# Side-chain requirements of a minibinder against an archaeal BsuPI domain

The surface covered by the binder consisted mainly of loop residues, running from a tryptophan through an arginine, a methionine, a phenylalanine and a threonine to a glutamine in the adjoining strand. It belonged to an archaeal protein containing an intracellular proteinase inhibitor BsuPI domain, and the sequence used may represent only one domain of that protein.

Target sequence: MSLEATLDASVDGAVEFEFRVRNTGDGPVELQFRSGKVADIAVLDDGEEVWRWSAGRMFTQALQSRTLAPGESVSHQFTWDDPQSGTYTARGTLEADKDAQATTTVTV

Starting minibinder, 93 residues: SELRKVLELIFKELADADPYAGELIAKAKTASKEDLKKLYLEVFTLMGLPAAIENLKMIVKKYGLSDKALKEVEKFKSVEEIVNAAVEIFENN

Co-folded model of the target and the binder:
Amino acid sequence: MSLEATLDASVDGAVEFEFRVRNTGDGPVELQFRSGKVADIAVLDDGEEVWRWSAGRMFTQALQSRTLAPGESVSHQFTWDDPQSGTYTARGTLEADKDAQATTTVTV
Amino acid sequence: SELRKVLELIFKELADADPYAGELIAKAKTASKEDLKKLYLEVFTLMGLPAAIENLKMIVKKYGLSDKALKEVEKFKSVEEIVNAAVEIFENN
């Protein structure tokens, strides 16, 4: 398995997430997407999902592909507006035919 | 019109969430009339008619628009009807 993901969060009123996936292998990796939803963020409070970026959003059913060369990264940015104060686990997930996910702790 | 507002808002909401659709919508801003129609047709065809109607209804409700706007959205019978409405509203821009 040659995909590695990271999730970074910064808090300045809202929470700004950056989810990155990197091909750490020595050959190309092809990613296939079944819709316009290429990545997602979930925020958990003690294991319970309290927010999800994709909730209430609209996506096409466009089939897409992306090839990552060795060492290449792709990143996606997400905003959690008006978060409640607390400490949470955030989980970023690549929505492709290959798995990649990362978590981080967010204190608002 | 409220229908104009619904169509403007669905393009905004979709572009914020779906990078592929966002690219098509951005191209449409500078397109000829014929290309504008093709681009909007691709967006709504990729969404599908049932989802397009549900999303338009969600926009009406989310932004507090009238029951008249809701009924107008519910009358669309095809993707082409939605696209024709969008082209007519935005053609002169």
């Amino acid at each position: 398995m040659s995909l590695e993901a990271t999730l970074d969060a910064s808090v300045d009123g809202a929470v700004e997430f950056e989810f990155r996936v990197r091909n750490t292998g020595d050959g190309p990796v092809e990613l296939q997407f079944r819709s316009g939803k290429v990545a997602d963020i979930a925020v958990l409070d003690d294991g319970e999902e309290v927010w999800r970026w994709s909730a209430g959003r609209m996506f096409t059913q466009a089939l897409q592909s992306r090839t990552l060369a060795p060492g290449e990264s792709v990143s996606h940015q997400f905003t959690w507006d008006d978060p409640q104060s607390g400490t949470y686990t955030a989980r970023g997930t690549l929505e492709a035919d290959k798995d990649a996910q990362a978590t981080t702790t967010v204190t608002v | 019109s409220e229908l104009r507002k619904v169509l403007e808002l669905i393009f905004k909401e979709l572009a914020d969430a779906d990078p592929y659709a966002g690219e098509l919508i951005a191209k449409a801003k500078t397109a000829s009339k014929e290309d504008l129609k093709k681009l909007y047709l691709e967006v709504f065809t990729l969404m599908g008619l049932p989802a397009a109607i549900e999303n338009l209804k969600m926009i009406v409700k989310k932004y507090g628009l009238s029951d008249k706007a809701l009924k107008e959205v519910e009358k669309f019978k095809s993707v082409e009807e939605i696209v024709n409405a969008a082209v007519e509203i935005f053609e002169n821009n």

In the starting design, binder residues I10, E13, L14, N55, M58 and I59 gathered around target M58 (both chains had a methionine at this position). Binder L14 also reached target F59 and T60, while binder A17 lay against target W53, R57 and F59. Further along, binder D18, Y20 and L46 covered the stretch leading to target Q64.

All structures and effects on binding were computed, and none was measured. Each step made one substitution in the reference, meaning the best design up to that point, and was judged against it.

## Helices 1 and 3 along the target loop

Where L46E was made, the binder's predicted affinity slipped. In the reference, this leucine in helix 3 rested against target T60 and A62, and its backbone formed a hydrogen bond with that of target Q61. The glutamate variant could not be placed reliably on the target, so its contacts were unknown. One plausible cost was the partial removal of a charged group from water, with no positive partner among those target residues. Leucine was retained.

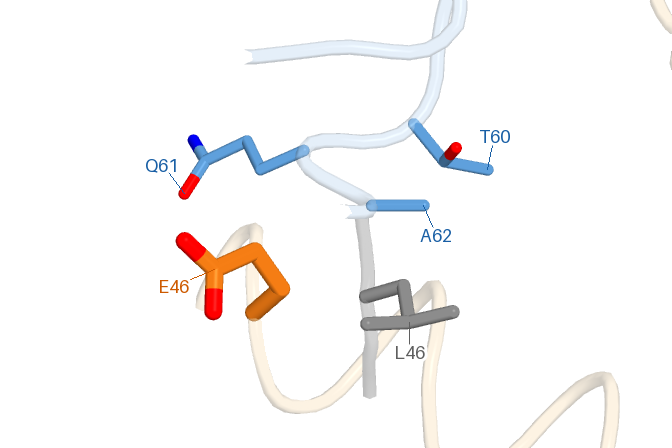
L46E laid onto the earlier design's pose, with the old side chain in gray, the new one in orange and target T60, Q61 and A62 in blue. Each close-up shows one of several predicted models, with close polar atoms joined by dashes; a bond that most other predictions lack is treated as absent in the text.

A17L merited a look because it greatly impaired predicted binding. The alanine, in helix 1, had fitted against three large target side chains, W53, R57 and F59. With leucine, no dependable arrangement of the complex emerged. Although an aromatic patch generally suits a hydrophobic partner, the helix probably approached too closely here to accommodate three more carbons, and the substitution was dropped.

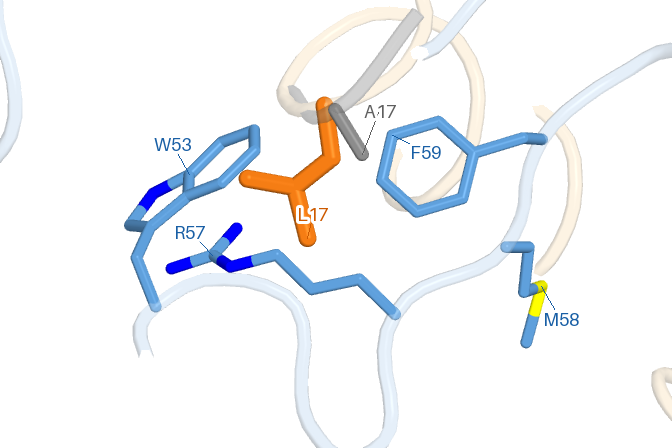
A17L superimposed on the earlier design's pose, beside target W53, R57, M58 and F59.

The E13N variant, set against the reference, was modelled as a much weaker binder. The glutamate in helix 1 had lain against target M58, whereas the position of the asparagine variant on the target was uncertain. Asparagine is shorter, lacks the charge and is less favorable in a helix. Any of these differences could have mattered, and the single original contact did not distinguish among them. The starting design remained the reference.

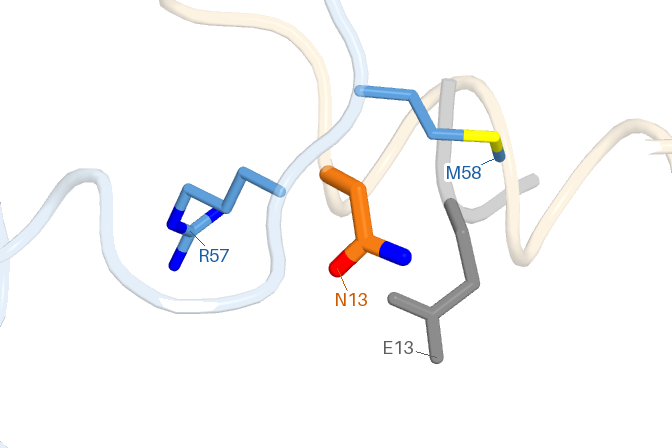
E13N with target R57 and M58.

The outcome of L46D was a predicted loss of binding. The leucine's contacts with target T60, Q61 and A62 gave way to a complex too uncertain to interpret. Since aspartate and glutamate both fared worse despite their different lengths, the step supported the inference that negative charge was unwelcome beside this uncharged stretch. It was not carried forward.

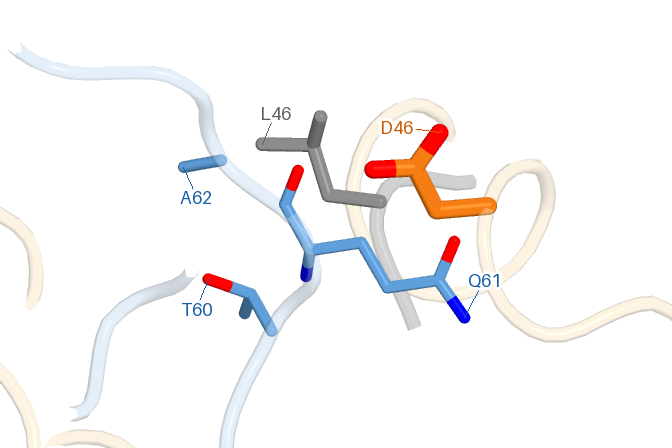
L46D laid onto the earlier design's pose, with target T60, Q61 and A62.

Taken alone, the D16E variant was predicted to bind more tightly than the reference. This position, near the end of helix 1, only grazed target W53 and R57 with either side chain, so the contacts did not explain the gain. Glutamate suits a helix better than aspartate, and its longer reach might improve the attraction to target R57, although no salt bridge was evident. The D16E variant became the reference.

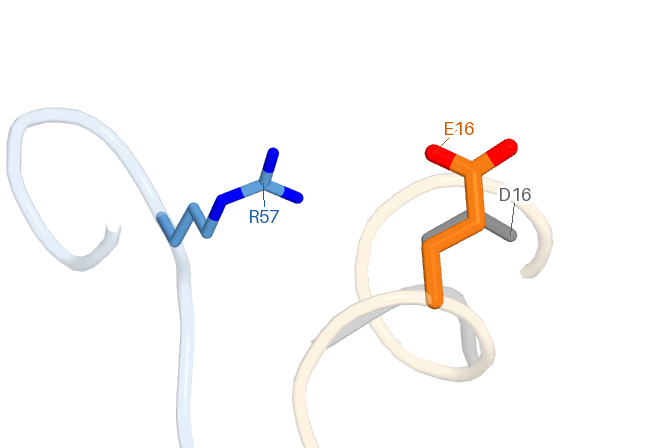
D16E beside target R57.

Where L46S was made, computed affinity fell steeply. Serine replaced the leucine that had covered target T60 and A62, and the variant had no well-defined placement. Charge could not account for this loss. A side chain so small may have left that surface uncovered, or given poorer support to the backbone that bonded to target Q61. The reference kept its leucine.

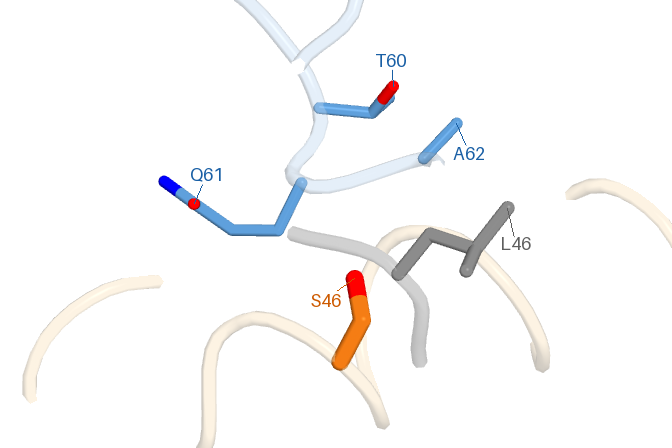
L46S overlaid on the earlier design's pose, near target T60, Q61 and A62.

## Around target M58, F59 and T60

D18L was of interest because it severely weakened modelled binding. The aspartate, in the loop between helices 1 and 2, had touched target G36, F59 and T60 and formed hydrogen bonds to both the backbone and the side chain of that threonine. The leucine variant yielded no trustworthy complex. Leucine has a similar branched shape, but its side chain cannot form hydrogen bonds, which suggested that filling the space was not enough. Aspartate stayed.

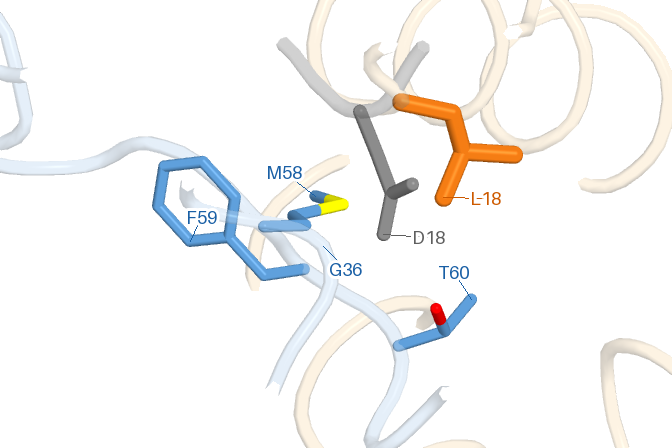
D18L laid onto the earlier design's pose, with target G36, M58, F59 and T60.

The I10F variant, compared with the reference, was a stronger binder in the prediction. Both the isoleucine and the phenylalanine, in helix 1, pressed against target M58. Aromatic rings associate favorably with methionine, and the broader face may have covered it better. Elsewhere, binder A17 gained a contact with target W53, one also seen in the starting design, while binder E13 lost its contact with target M58. I10F joined D16E in the reference.

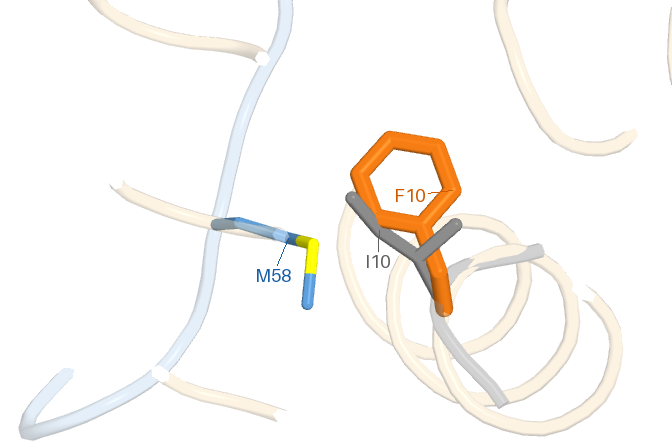
I10F next to target M58.

The outcome of M47T was a decline in expected binding. The methionine in helix 3 had brushed target M58, F59, T60 and Q61, whereas threonine kept only a faint contact with T60. Binder E13 returned to target M58, but this evidently did not compensate. The long, flexible methionine probably filled space along the target loop that a short, branched residue could not reach, and it was retained.

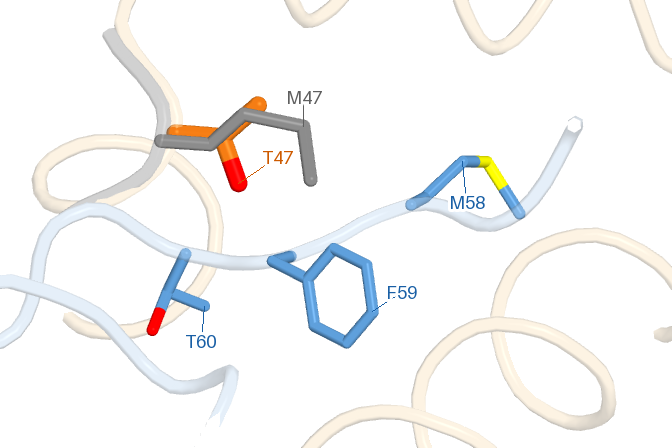
M47T with target M58, F59 and T60.

Taken alone, the L14F variant was expected to bind far less tightly than the reference. This leucine in helix 1 sat centrally, against target M58, F59 and T60, and with phenylalanine the binder could no longer be positioned with confidence. The rigid ring that had suited position 10 may have been the wrong shape for this site one helical turn away. The substitution was set aside.

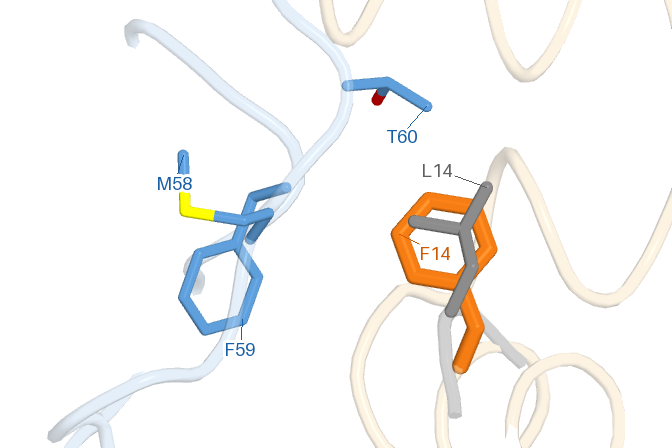
L14F facing target M58, F59 and T60.

Where L14M was made, predicted affinity also dropped sharply. No reliable model showed whether methionine could reproduce the leucine's contacts with target M58, F59 and T60. Because methionine is hydrophobic, flexible and close to leucine in volume, excess bulk could not explain both losses at this position. Together they pointed to a need for leucine's particular branched shape, and the reference was unchanged.

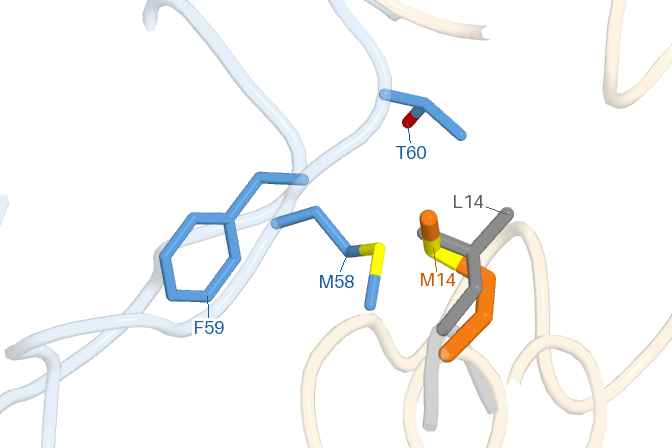
L14M alongside target M58, F59 and T60.

## Helix 6, away from the contact surface

E91H deserved attention because it improved computed binding. Neither the glutamate nor the histidine, in helix 6, made a persistent contact with the target, so the interface offered no explanation. Removing a negative charge might have altered long-range electrostatics or the behavior of the binder's own fold, but both ideas remained conjecture. E91H was carried forward with I10F and D16E.

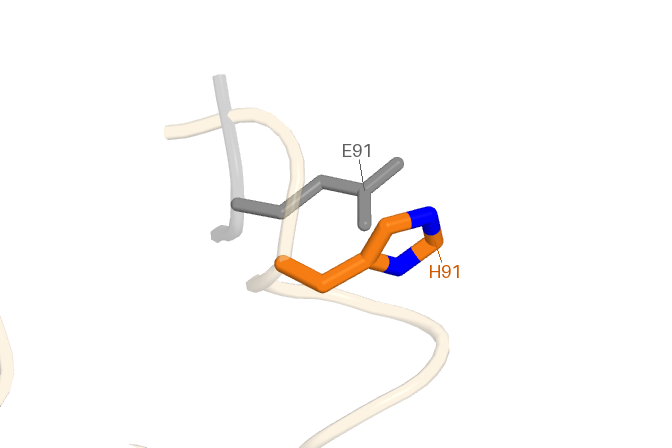
E91H, with no target residue near enough to be drawn.

## Binder residues facing target T60 to Q64

The V43Y variant, set against the reference, was predicted to be a far weaker binder. The valine in helix 3 had made only glancing contact with target T60, and the tyrosine variant had no dependable bound arrangement. A light contact need not imply spare room: the large phenolic side chain may have crowded the target loop or disturbed the binder's own helices. Valine was kept.

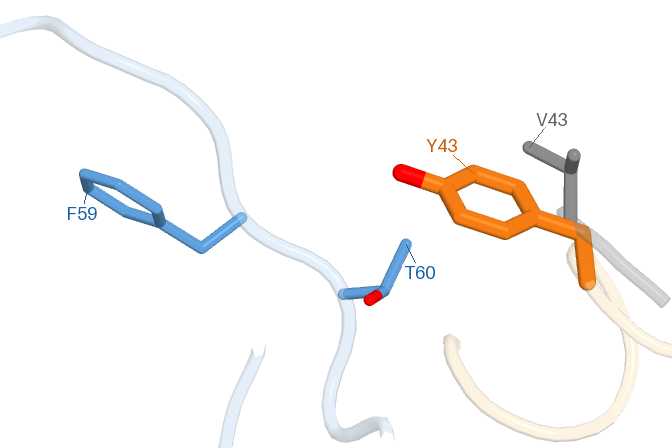
V43Y placed on the earlier design's pose, beside target F59 and T60.

The outcome of M47L was a large loss of modelled binding. Leucine still skimmed target F59 and T60 but, unlike methionine, did not reach target M58 or Q61. In addition, binder L14 lost its contact with target F59, and binder M58 parted from target M58. As with threonine, a shorter, branched side chain seemed a poor fit, and here it appeared to unsettle neighboring contacts as well. Methionine remained in the reference.

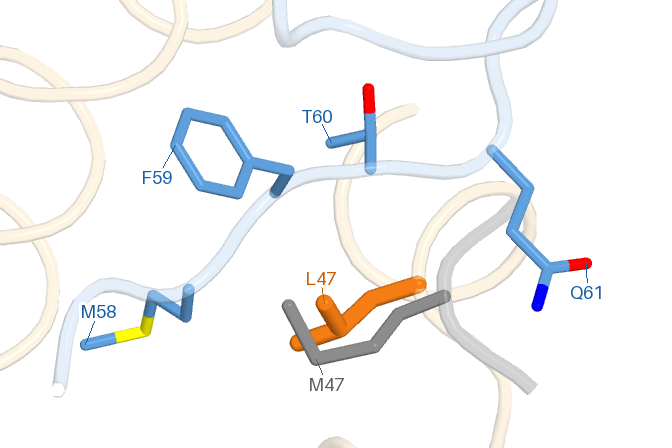
M47L with target M58, F59, T60 and Q61.

On its own, the A21T variant was computed to bind much less tightly than the reference. The alanine in helix 2 lay just within reach of target T60, while the threonine variant could not be located reliably on the target. Threonine adds a branch close to the backbone and is less favorable in a helix, so it may have distorted the region where binder D18 met target T60. It was not adopted.

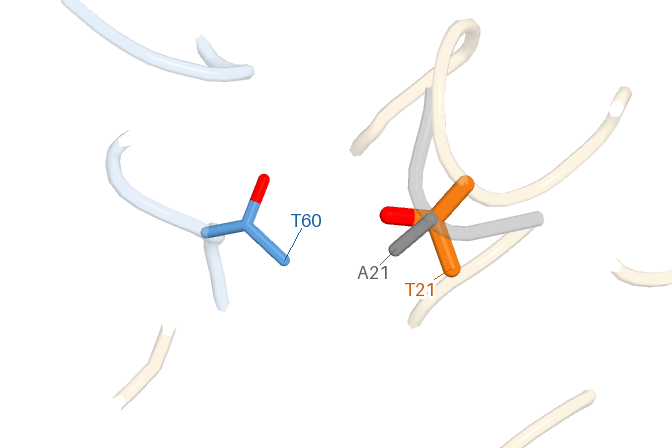
A21T near target T60.

Where L46N was made, predicted affinity was essentially preserved. Asparagine kept the backbone hydrogen bond to target Q61 and the contact with target A62, although neither it nor binder L14 now lay against target T60. Position 46 therefore did not strictly require a hydrophobic residue. Read with the glutamate, aspartate and serine variants, which were made in earlier references, the result suggested a preference for an uncharged side chain of sufficient size. With no gain, leucine stayed.

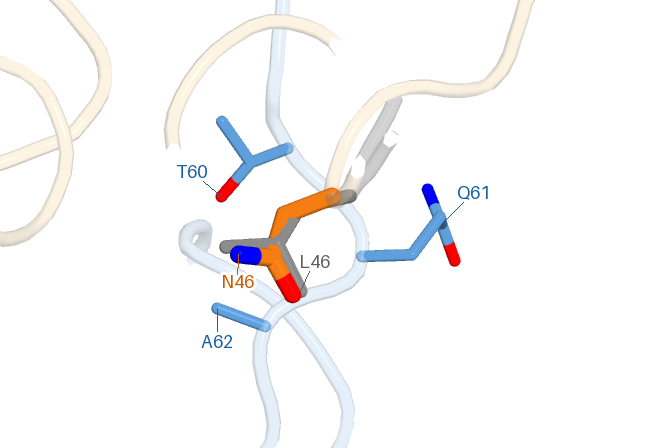
L46N beside target T60, Q61 and A62.

Y20S was worth examining because it impaired predicted binding. The tyrosine in helix 2 had spread over target A62 and the strand residue Q64, whereas serine came only into marginal contact with target T60, A62 and Q64. Both side chains carry a hydroxyl, so the loss probably reflected the missing reach and surface of the ring. Tyrosine was retained.

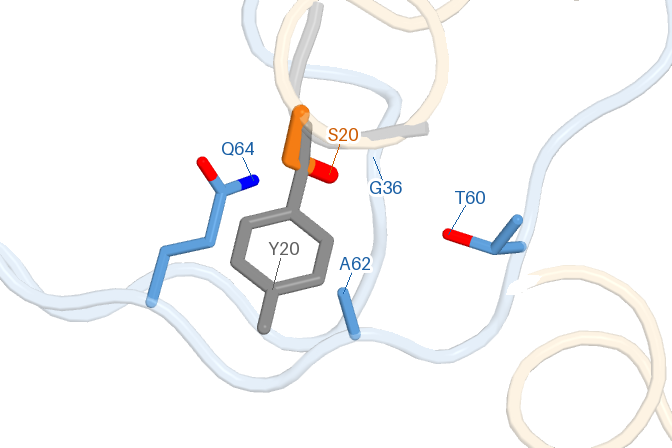
Y20S with target G36, T60, A62 and Q64.

The D18S variant, judged against the reference, was modelled as a much weaker binder. In place of the aspartate's contacts with target G36 and F59 and its hydrogen bonds to target T60, there was no interpretable complex. Serine can form hydrogen bonds, but it is shorter and uncharged. Together with D18L, this implied that the geometry or charge of the carboxylate mattered, beyond size or polarity alone. The reference stood.

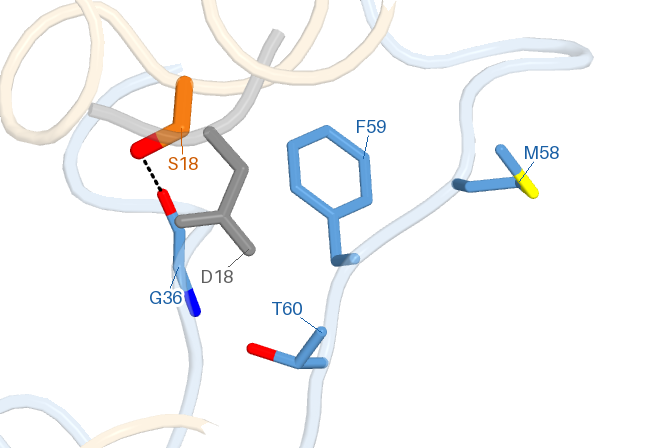
D18S near target G36, M58, F59 and T60.

## The resulting interface

The best design overall was I10F+D16E+E91H. It was predicted to bind far better than the starting design, and its interface was modelled with confidence.

Final sequence: SELRKVLELFFKELAEADPYAGELIAKAKTASKEDLKKLYLEVFTLMGLPAAIENLKMIVKKYGLSDKALKEVEKFKSVEEIVNAAVEIFHNN

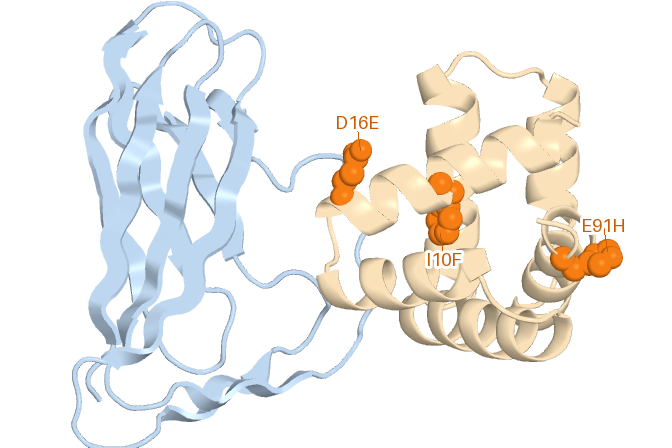
The whole final complex, with the target in pale blue, the binder in pale orange and the side chains of I10F+D16E+E91H as orange spheres.

The predictions favored a binder that enclosed target M58 and supplied hydrogen bonds to target T60. Around the methionine, they preferred phenylalanine to isoleucine at binder position 10, and leucine to either phenylalanine or methionine at 14. Binder N55 and M58 completed the enclosure but were never varied. At the threonine, they favored aspartate at binder position 18. Toward target A62 and Q64, the binder did best with the ring of tyrosine at 20 and an uncharged, medium-sized residue, leucine or asparagine, at 46.

Among the other binder positions, the predictions favored alanine at 17 and 21, a compact valine at 43 and an unbranched methionine at 47. Glutamate at 13 and 16 and histidine at 91 were also preferred to the one alternative compared at each, for reasons the contacts left open. The changes to avoid were added bulk at 17, 21 or 43, an acidic or very small residue at 46, shorter side chains at 20 or 47, and loss of either the leucine at 14 or the carboxylate at 18.